Shaping a nanobody against a GyrI-like domain

A tyrosine sits among phenylalanines and a methionine on one loop of the target, a GyrI-like small molecule binding domain-containing protein. The binding site runs from this loop across neighboring strands to a helical stretch.

Target sequence: MTQEKTETDICCPEFDPTPWNKKIFNWKNKKFIKDNVFTFFYMPVNFAKVLGRMNKKMEAAQTESPDWMCLAEHTSGWNMDIYLAVDKEIPDAQNLEMNGDFASKVYEGSFKEIGNWGKDFASWCEKNNYKPAKTYLWYTTCPKCAKKYGKNYVVYVAEIEKA

Starting nanobody sequence: QVQLVESGGGLVQAGGSLTLSCVASGRDLSNYEIGWFRQAPGKEREFVAAIRWRNGSTNYADSVKGRFTISRDDAKNTVYLQMNSLKPEETAVYYCAAWYLPAFFPTEKSVSYWGQGTQVTVSS

A model of the two together, with the target as the first chain:
């Protein structure tokens, strides 16, 4: 494990969209730890700080985050709950599990397109008779890493009812 | 699909109050924010207020904070916009709008469904 020492070097791993684009999958007891991020008009303010404290808990438990998956639920313009995937329960963290069928679709581009991507995701679900319930955003790439990679991906991940 | 039908527009004197209603229909509103945009003559549509169907969270344009209140009646699938202390410059066609969550700052481009619009005229 290589620890990066600069802000531009501390980034999400480069994302591979192939396993997640237009996919249906089933989770049985998929484990997460939850925290919250302050947002200002939906823009995360302390995301790195919150991820840092969550990562310290994972390091203390000698575990890693599968796929580096961090699901976000924007609860208001001022708060975003985040769910970081883990491979075991983490002491002194808010642990939870997700179960059921999920649908995901990957989008590439500027965060300005979130609204257009939402329209597309809803349409895609309707065309395929998926009935989405709670929907999360997986922000795969921080702004600094997006500049470094030249790409930014956001994944819509929704719990669905099977038809 | 979501259909939106507005009502409650009309003529009101400056400083007065008016309540707009938007009846929403569709299969699943829980993943949508529903709100209001307005378009004054010669101007682009601008965001006014929104309420998140799932949890009732609200958001307002700065120009209307403290004077307008958005609310919902889940049993009636209806969103209300209570407008108090109305100003003549708030004369506009008010549109009910819905967009899939999460939208960052809502814009005309992010809207999936529009209502027909209802005219609000504030006389001086």
């Amino acid at each position: 494990m290589t620890q990066e020492k600069t802000e531009t070097d501390i980034c999400c791993p480069e994302f591979d969209p192939t396993p997640w684009n237009k996919k249906i999958f089933n989770w049985k007891n998929k484990k997460f730890i939850k925290d919250n991020v302050f947002t200002f008009f939906y823009m995360p303010v302390n995301f790195a700080k919150v991820l840092g404290r969550m990562n310290k808990k994972m390091e203390a438990a000698q575990t890693e985050s599968p796929d580096w998956m961090c699901l976000a639920e924007h609860t208001s313009g001022w708060n975003m709950d985040i769910y970081l995937a883990v491979d075991k329960e983490i002491p002194d963290a808010q642990n939870l599990e997700m179960n059921g069928d999920f649908a995901s679709k990957v989008y590439e581009g500027s965060f300005k397109e979130i609204g257009n991507w939402g329209k597309d995701f809803a349409s895609w679900c309707e065309k395929n008779n998926y009935k989405p319930a709670k929907t999360y955003l997986w922000y795969t790439t921080c702004p600094k890493c997006a500049k470094k990679y030249g790409k930014n991906y956001v994944v819509y991940v929704a719990e669905i009812e099977k038809a | 699909q979501v259909q939106l039908v507005e009502s409650g527009g009309g003529l009101v004197q400056a400083g007065g109050s008016l309540t707009l209603s938007c009846v929403a229909s569709g299969r699943d509103l829980s993943n949508y924010e529903i709100g209001w945009f307005r378009q004054a003559p010669g101007k682009e549509r601008e965001f006014v207020a929104a309420i998140r169907w799932r949890n009732g969270s609200t958001n307002y344009a700065d120009s209307v904070k403290g004077r307008f209140t958005i609310s919902r009646d889940d049993a009636k699938n209806t969103v209300y916009l209570q407008m108090n202390s109305l100003k003549p410059e708030e004369t506009a066609v008010y549109y009910c709008a819905a967009w899939y969550l999460p939208a960052f700052f809502p814009t005309e481009k992010s809207v999936s469904y529009w209502g027909q619009g209802t005219q609000v005229t504030v006389s001086s």

Residues are numbered sequentially along each chain, not by an antibody scheme. The loop tyrosine is target Y42, which initially meets binder E33 and F104. Every structure and binding effect here comes from computation rather than experiment. Each candidate is built from, and compared with, the best design so far, called the incumbent.

The first candidate changes Y to F at position 100 in CDR3. The tyrosine rests against target G118, F121, A122 and T135 and hydrogen-bonds to T135. The variant's predicted binding parallels the incumbent's, and the substitution is not kept. Phenylalanine loses the hydrogen bond but retains the packing and adds target P132, suggesting that the ring matters more than its hydroxyl.

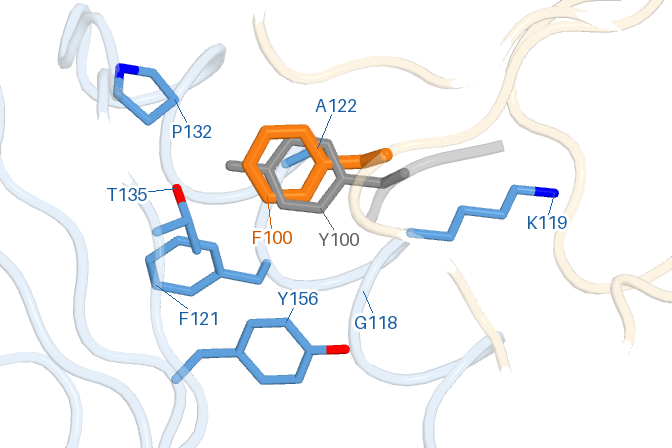
Y to F at position 100 near target F121, A122 and T135, with the old side chain gray, the new one orange and target residues blue. Dashes in these pictures mark polar contacts in a single prediction; the text goes by what most predictions agree on, which may be fewer bonds.

Next come N to M at position 59 in CDR2 and F to M at position 105 in CDR3. The asparagine grazes target Y42, and the phenylalanine has no lasting contact. With both, the binder is expected to bind more tightly, and this becomes the incumbent. Both methionines lie against target F41 and Y42, and M59 also reaches W78. Flexible, nonpolar chains plausibly suit these rings, though neither substitution can be credited alone.

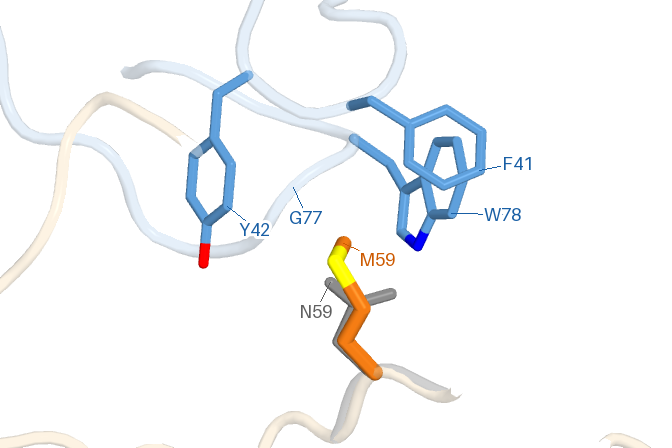
N to M at position 59 beside target F41, Y42 and W78.

Another candidate changes S to L at position 110 and Y to L at position 113, both in CDR3. The serine sits against target G115, while the tyrosine brushes target E126. Together they sharply reduce predicted binding and are discarded. The complex cannot be modelled reliably. Leucine may crowd the helix at G115, but the lost tyrosine could equally be responsible.

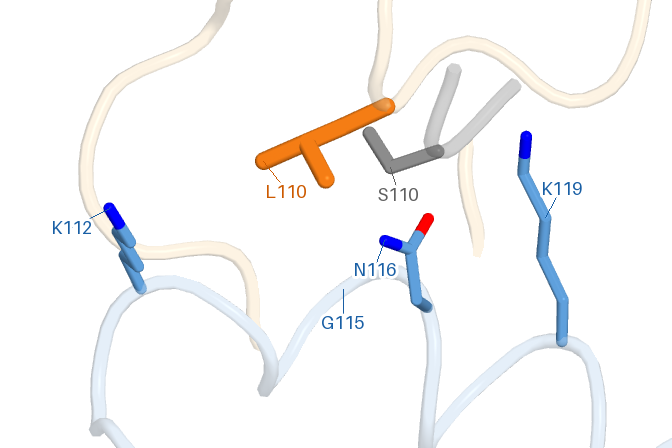
S to L at position 110 near target K112, G115 and K119.

In CDR2, R to G at position 52 is paired with R to S at position 54. R52 hydrogen-bonds to the backbone of target H74 and leans on T75, while R54 skims target A133 and K134. Predicted binding falls below the incumbent's, so both arginines stay. Neither replacement holds a contact, and the salt bridge from binder R27 to target E126 disappears, as does some methionine packing. The short residues probably cannot reach the strands.

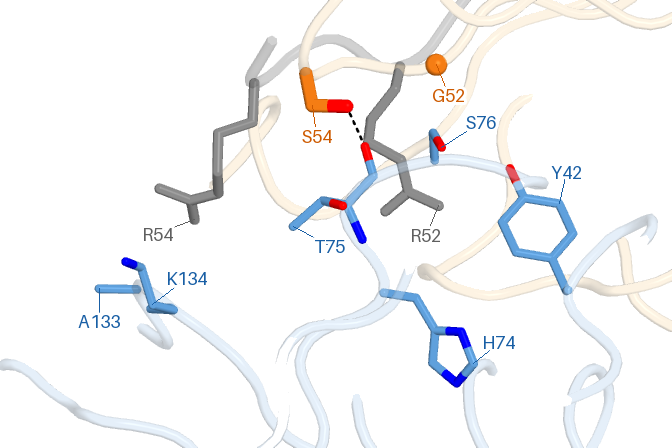
R to G at position 52 and R to S at position 54 near target H74, T75, A133 and K134.

The next pair is D to Y at position 28 in CDR1 and N to L at position 55 in CDR2. The aspartate has no regular target partner, whereas the asparagine hydrogen-bonds to the backbone of target T75. This variant is expected to bind far less tightly and is dropped. Its placement is uncertain, but leucine's side chain cannot form hydrogen bonds, which may contribute.

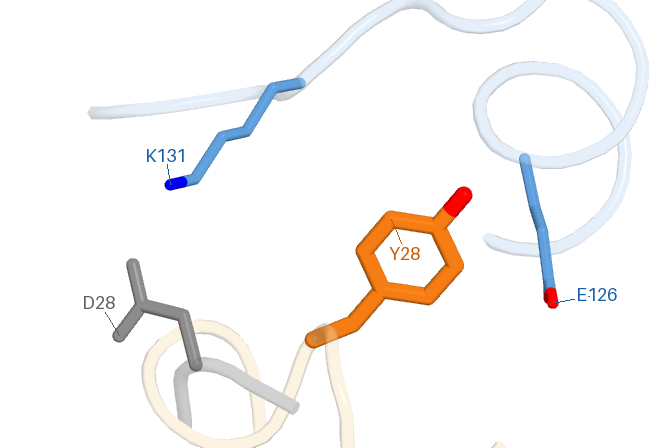
D to Y at position 28, overlaid on the earlier pose, near target E126 and K131.

N to I at position 55 then accompanies Y to L at position 100, replacing the same asparagine and the ring that lies against target F121 and T135. Computed binding drops steeply, and the incumbent stands. No dependable arrangement emerges. Position 55 again loses its polar group, but leucine may also cover the target surface less well than an aromatic ring.

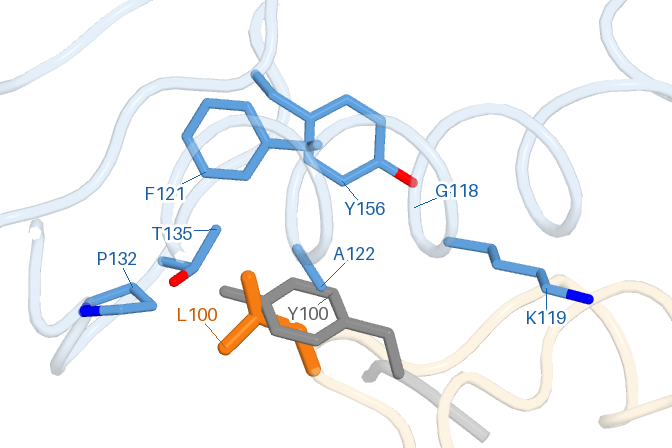
Y to L at position 100 near target G118, F121, A122 and T135.

Within CDR3, a candidate combines P to W at position 102 with A to H at position 103. The proline lightly touches target Y42 and H74, and the alanine rests on H74. Predicted binding greatly underperforms the incumbent's, and the pair is rejected. The model finds no convincing fit, perhaps because there is too little room for the larger rings.

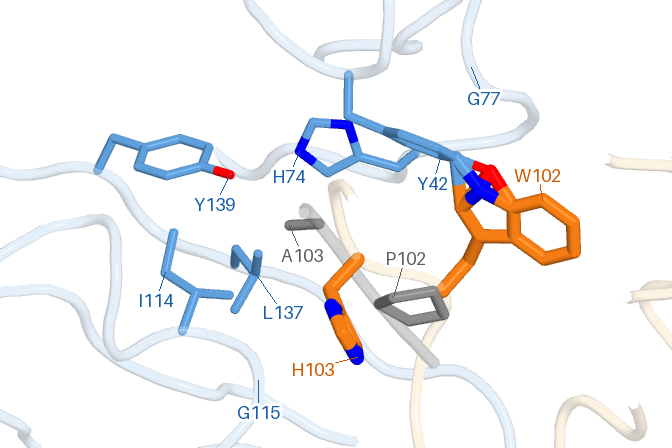
P to W at position 102 and A to H at position 103 near target Y42, H74 and L137.

The same residues beside target H74 are next changed from P to G at position 102 and from A to G at position 103. With these, the binder is expected to bind more tightly, giving a new incumbent. Both glycines make only glancing contacts with target Y42, H74 and L137, with G102 also nearing Y156 and G103 nearing I114 and Y139. Such light contacts explain little, but a slimmer, more flexible loop may seat its neighbors better.

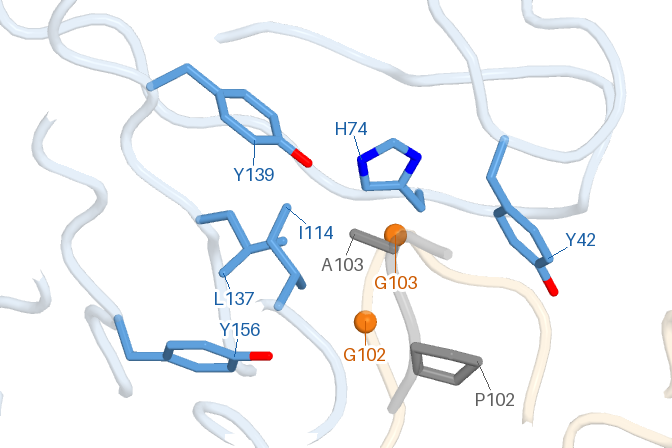
P to G at position 102 and A to G at position 103 near target H74, L137, Y139 and Y156.

S to G at position 57 in CDR2 comes with Y to K at position 113. The serine just reaches target T75 and S76, and the tyrosine grazes target E126. The pair greatly reduces predicted binding and is set aside. No trustworthy complex results, and the faint original contacts do not explain the loss.

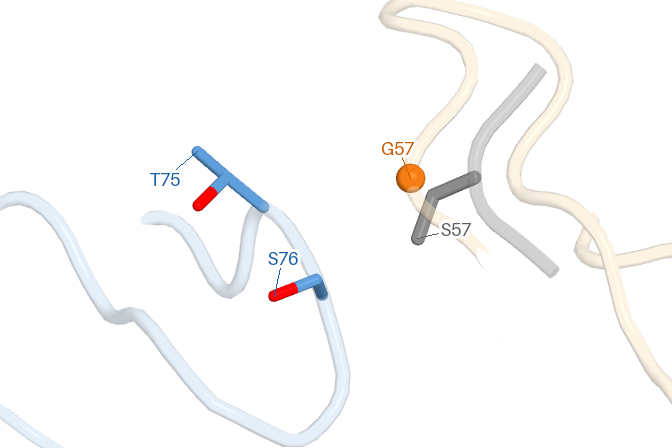
S to G at position 57 beside target T75 and S76.

A single substitution follows, P to Y at position 106 in CDR3, where the proline has no persistent target contact. The variant's predicted binding far outperforms the incumbent's, and it takes over. The tyrosine lies against target F41 and Y42, and the binder shifts. Binder E33 now packs against target Y42, L101 meets target T135, and the backbone of Q1 hydrogen-bonds to target E126, while a few other contacts lapse. Aromatic packing likely drives the gain, although removing proline may also free the backbone.

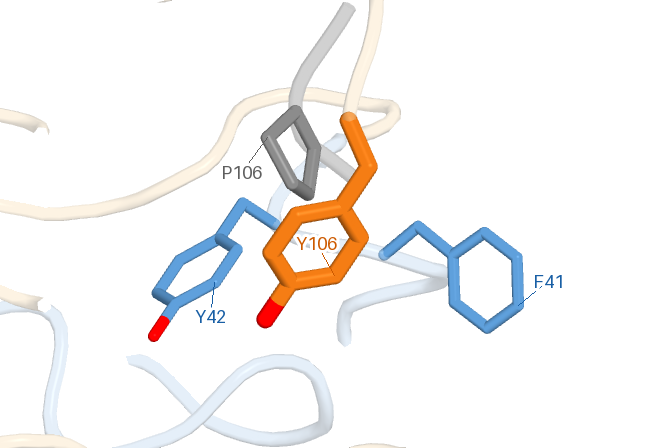
P to Y at position 106 beside target F41 and Y42, with the old binder overlaid on the new pose.

The next candidate changes S to D at position 112 in CDR3. This serine hydrogen-bonds to the backbone of target G115 and nestles against K119. With aspartate, the binder is expected to bind much less tightly, so serine remains. The binding geometry becomes uncertain. Despite the nearby lysine, a carboxylate probably suits this spot poorly, since it cannot donate a hydrogen bond to a backbone carbonyl.

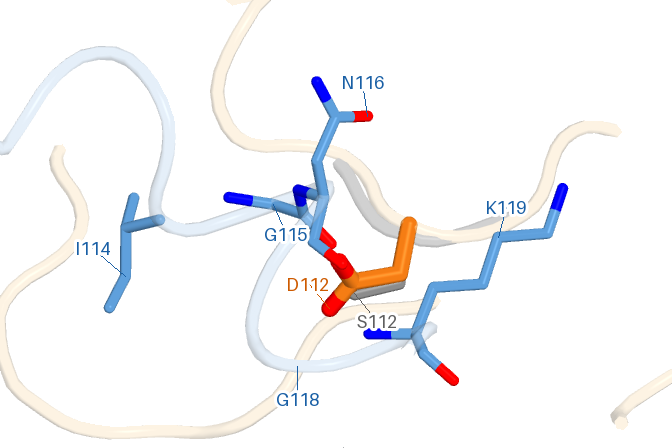
S to D at position 112, overlaid on the earlier pose, near target G115 and K119.

Y to G at position 100 is then combined with F to R at position 104 in CDR3. The tyrosine now also touches target Y156, and the phenylalanine sits among target Y42, M43, H74, F111, I114 and L137. These substitutions severely reduce predicted binding and are not kept. The binder cannot be placed with confidence. Losing one ring and putting a charge into the other's largely nonpolar pocket could each be costly.

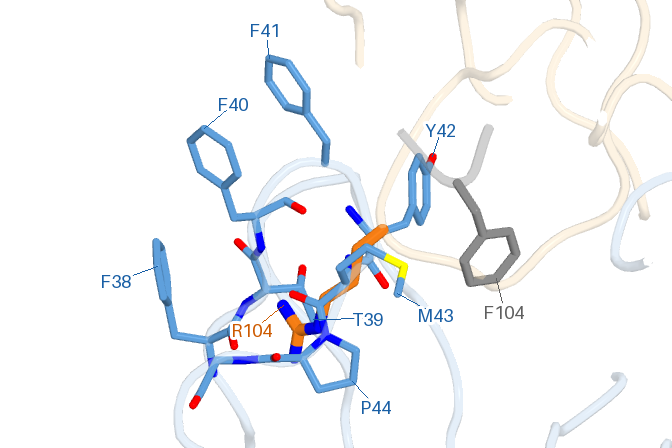
F to R at position 104, overlaid on the earlier pose, near target F41, Y42 and M43.

In CDR1, N to E at position 31 joins Y to I at position 32. The asparagine hydrogen-bonds to target T135 and the backbone of A133, while the tyrosine brushes target A122. Predicted binding falls far short of the incumbent's, which is retained. The model settles on no clear complex. Glutamate lacks asparagine's hydrogen-bond donor, though isoleucine might also disturb the loop.

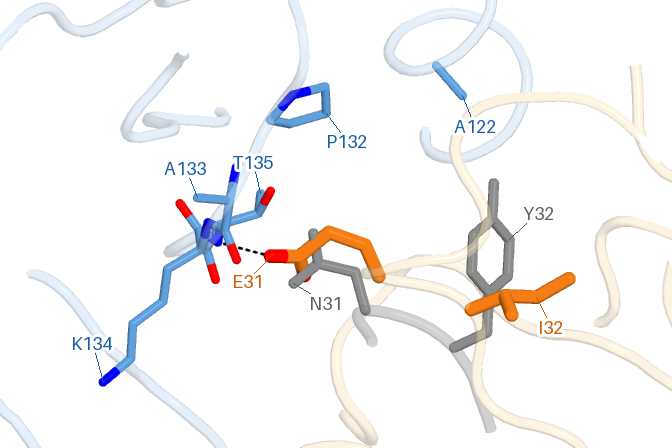
N to E at position 31 and Y to I at position 32 near target A122, A133 and T135.

Another candidate pairs S to R at position 57, lightly touching target T75 and S76, with Y to Q at position 106, which lies on target F41 and Y42. It is expected to bind far less tightly and is discarded. Arginine makes the same faint contacts as serine, while glutamine keeps F41 but loses Y42. Binder M59 trades target W78 for Y42, and M105 leaves F41. The missing ring is the likelier cause, although arginine may contribute.

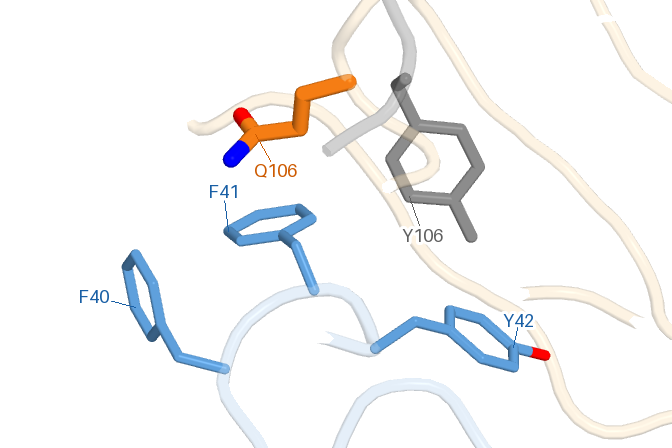
Y to Q at position 106 beside target F40, F41 and Y42.

Y to W at position 100 is tried with Y to D at position 113. The former tyrosine spans target G118, F121, A122, T135 and Y156, and the latter now rests on target K119. Together the substitutions strongly reduce predicted binding, leaving the incumbent unchanged. No reliable structure is obtained. Tryptophan may be too large, or aspartate may poorly replace a ring lying along lysine.

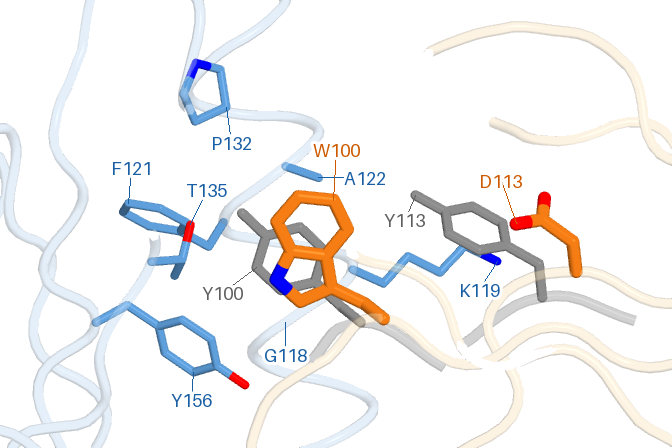
Y to W at position 100 and Y to D at position 113, with target K119, F121 and T135.

The best design overall carries M59, G102, G103, M105 and Y106. It is predicted to bind far better than the starting nanobody, with a confidently modelled interface.

Final sequence: QVQLVESGGGLVQAGGSLTLSCVASGRDLSNYEIGWFRQAPGKEREFVAAIRWRNGSTMYADSVKGRFTISRDDAKNTVYLQMNSLKPEETAVYYCAAWYLGGFMYTEKSVSYWGQGTQVTVSS

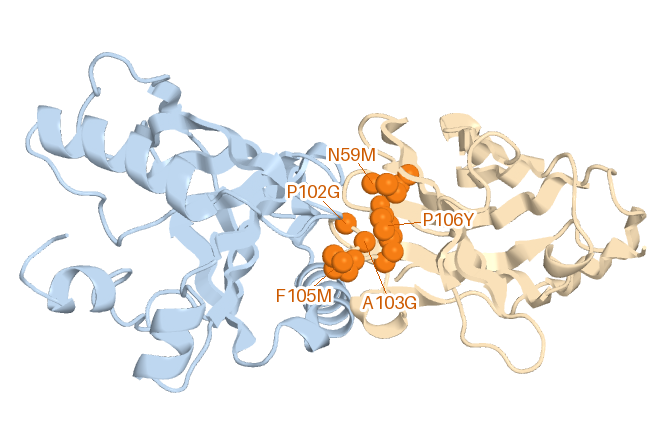
The final complex, with the target pale blue, the binder pale orange and side chains that differ from the start as orange spheres.

For this target, the predictions favor nonpolar and aromatic cover around its F41, Y42 and W78, supplied by binder M59, M105 and especially Y106. They favor keeping phenylalanine in the pocket at binder position 104, tyrosine or phenylalanine at 100, and glycines together at 102 and 103. Around this core, binder N31, R52, N55 and S112 provide hydrogen bonds to the target backbone, and Y113 rests on target K119. The predictions argue against aspartate at binder position 112. Less certainly, because these changes came in pairs, they also discourage bulk at 102 and 103, charge at 104, and replacing Y113 or the other backbone-bonding residues.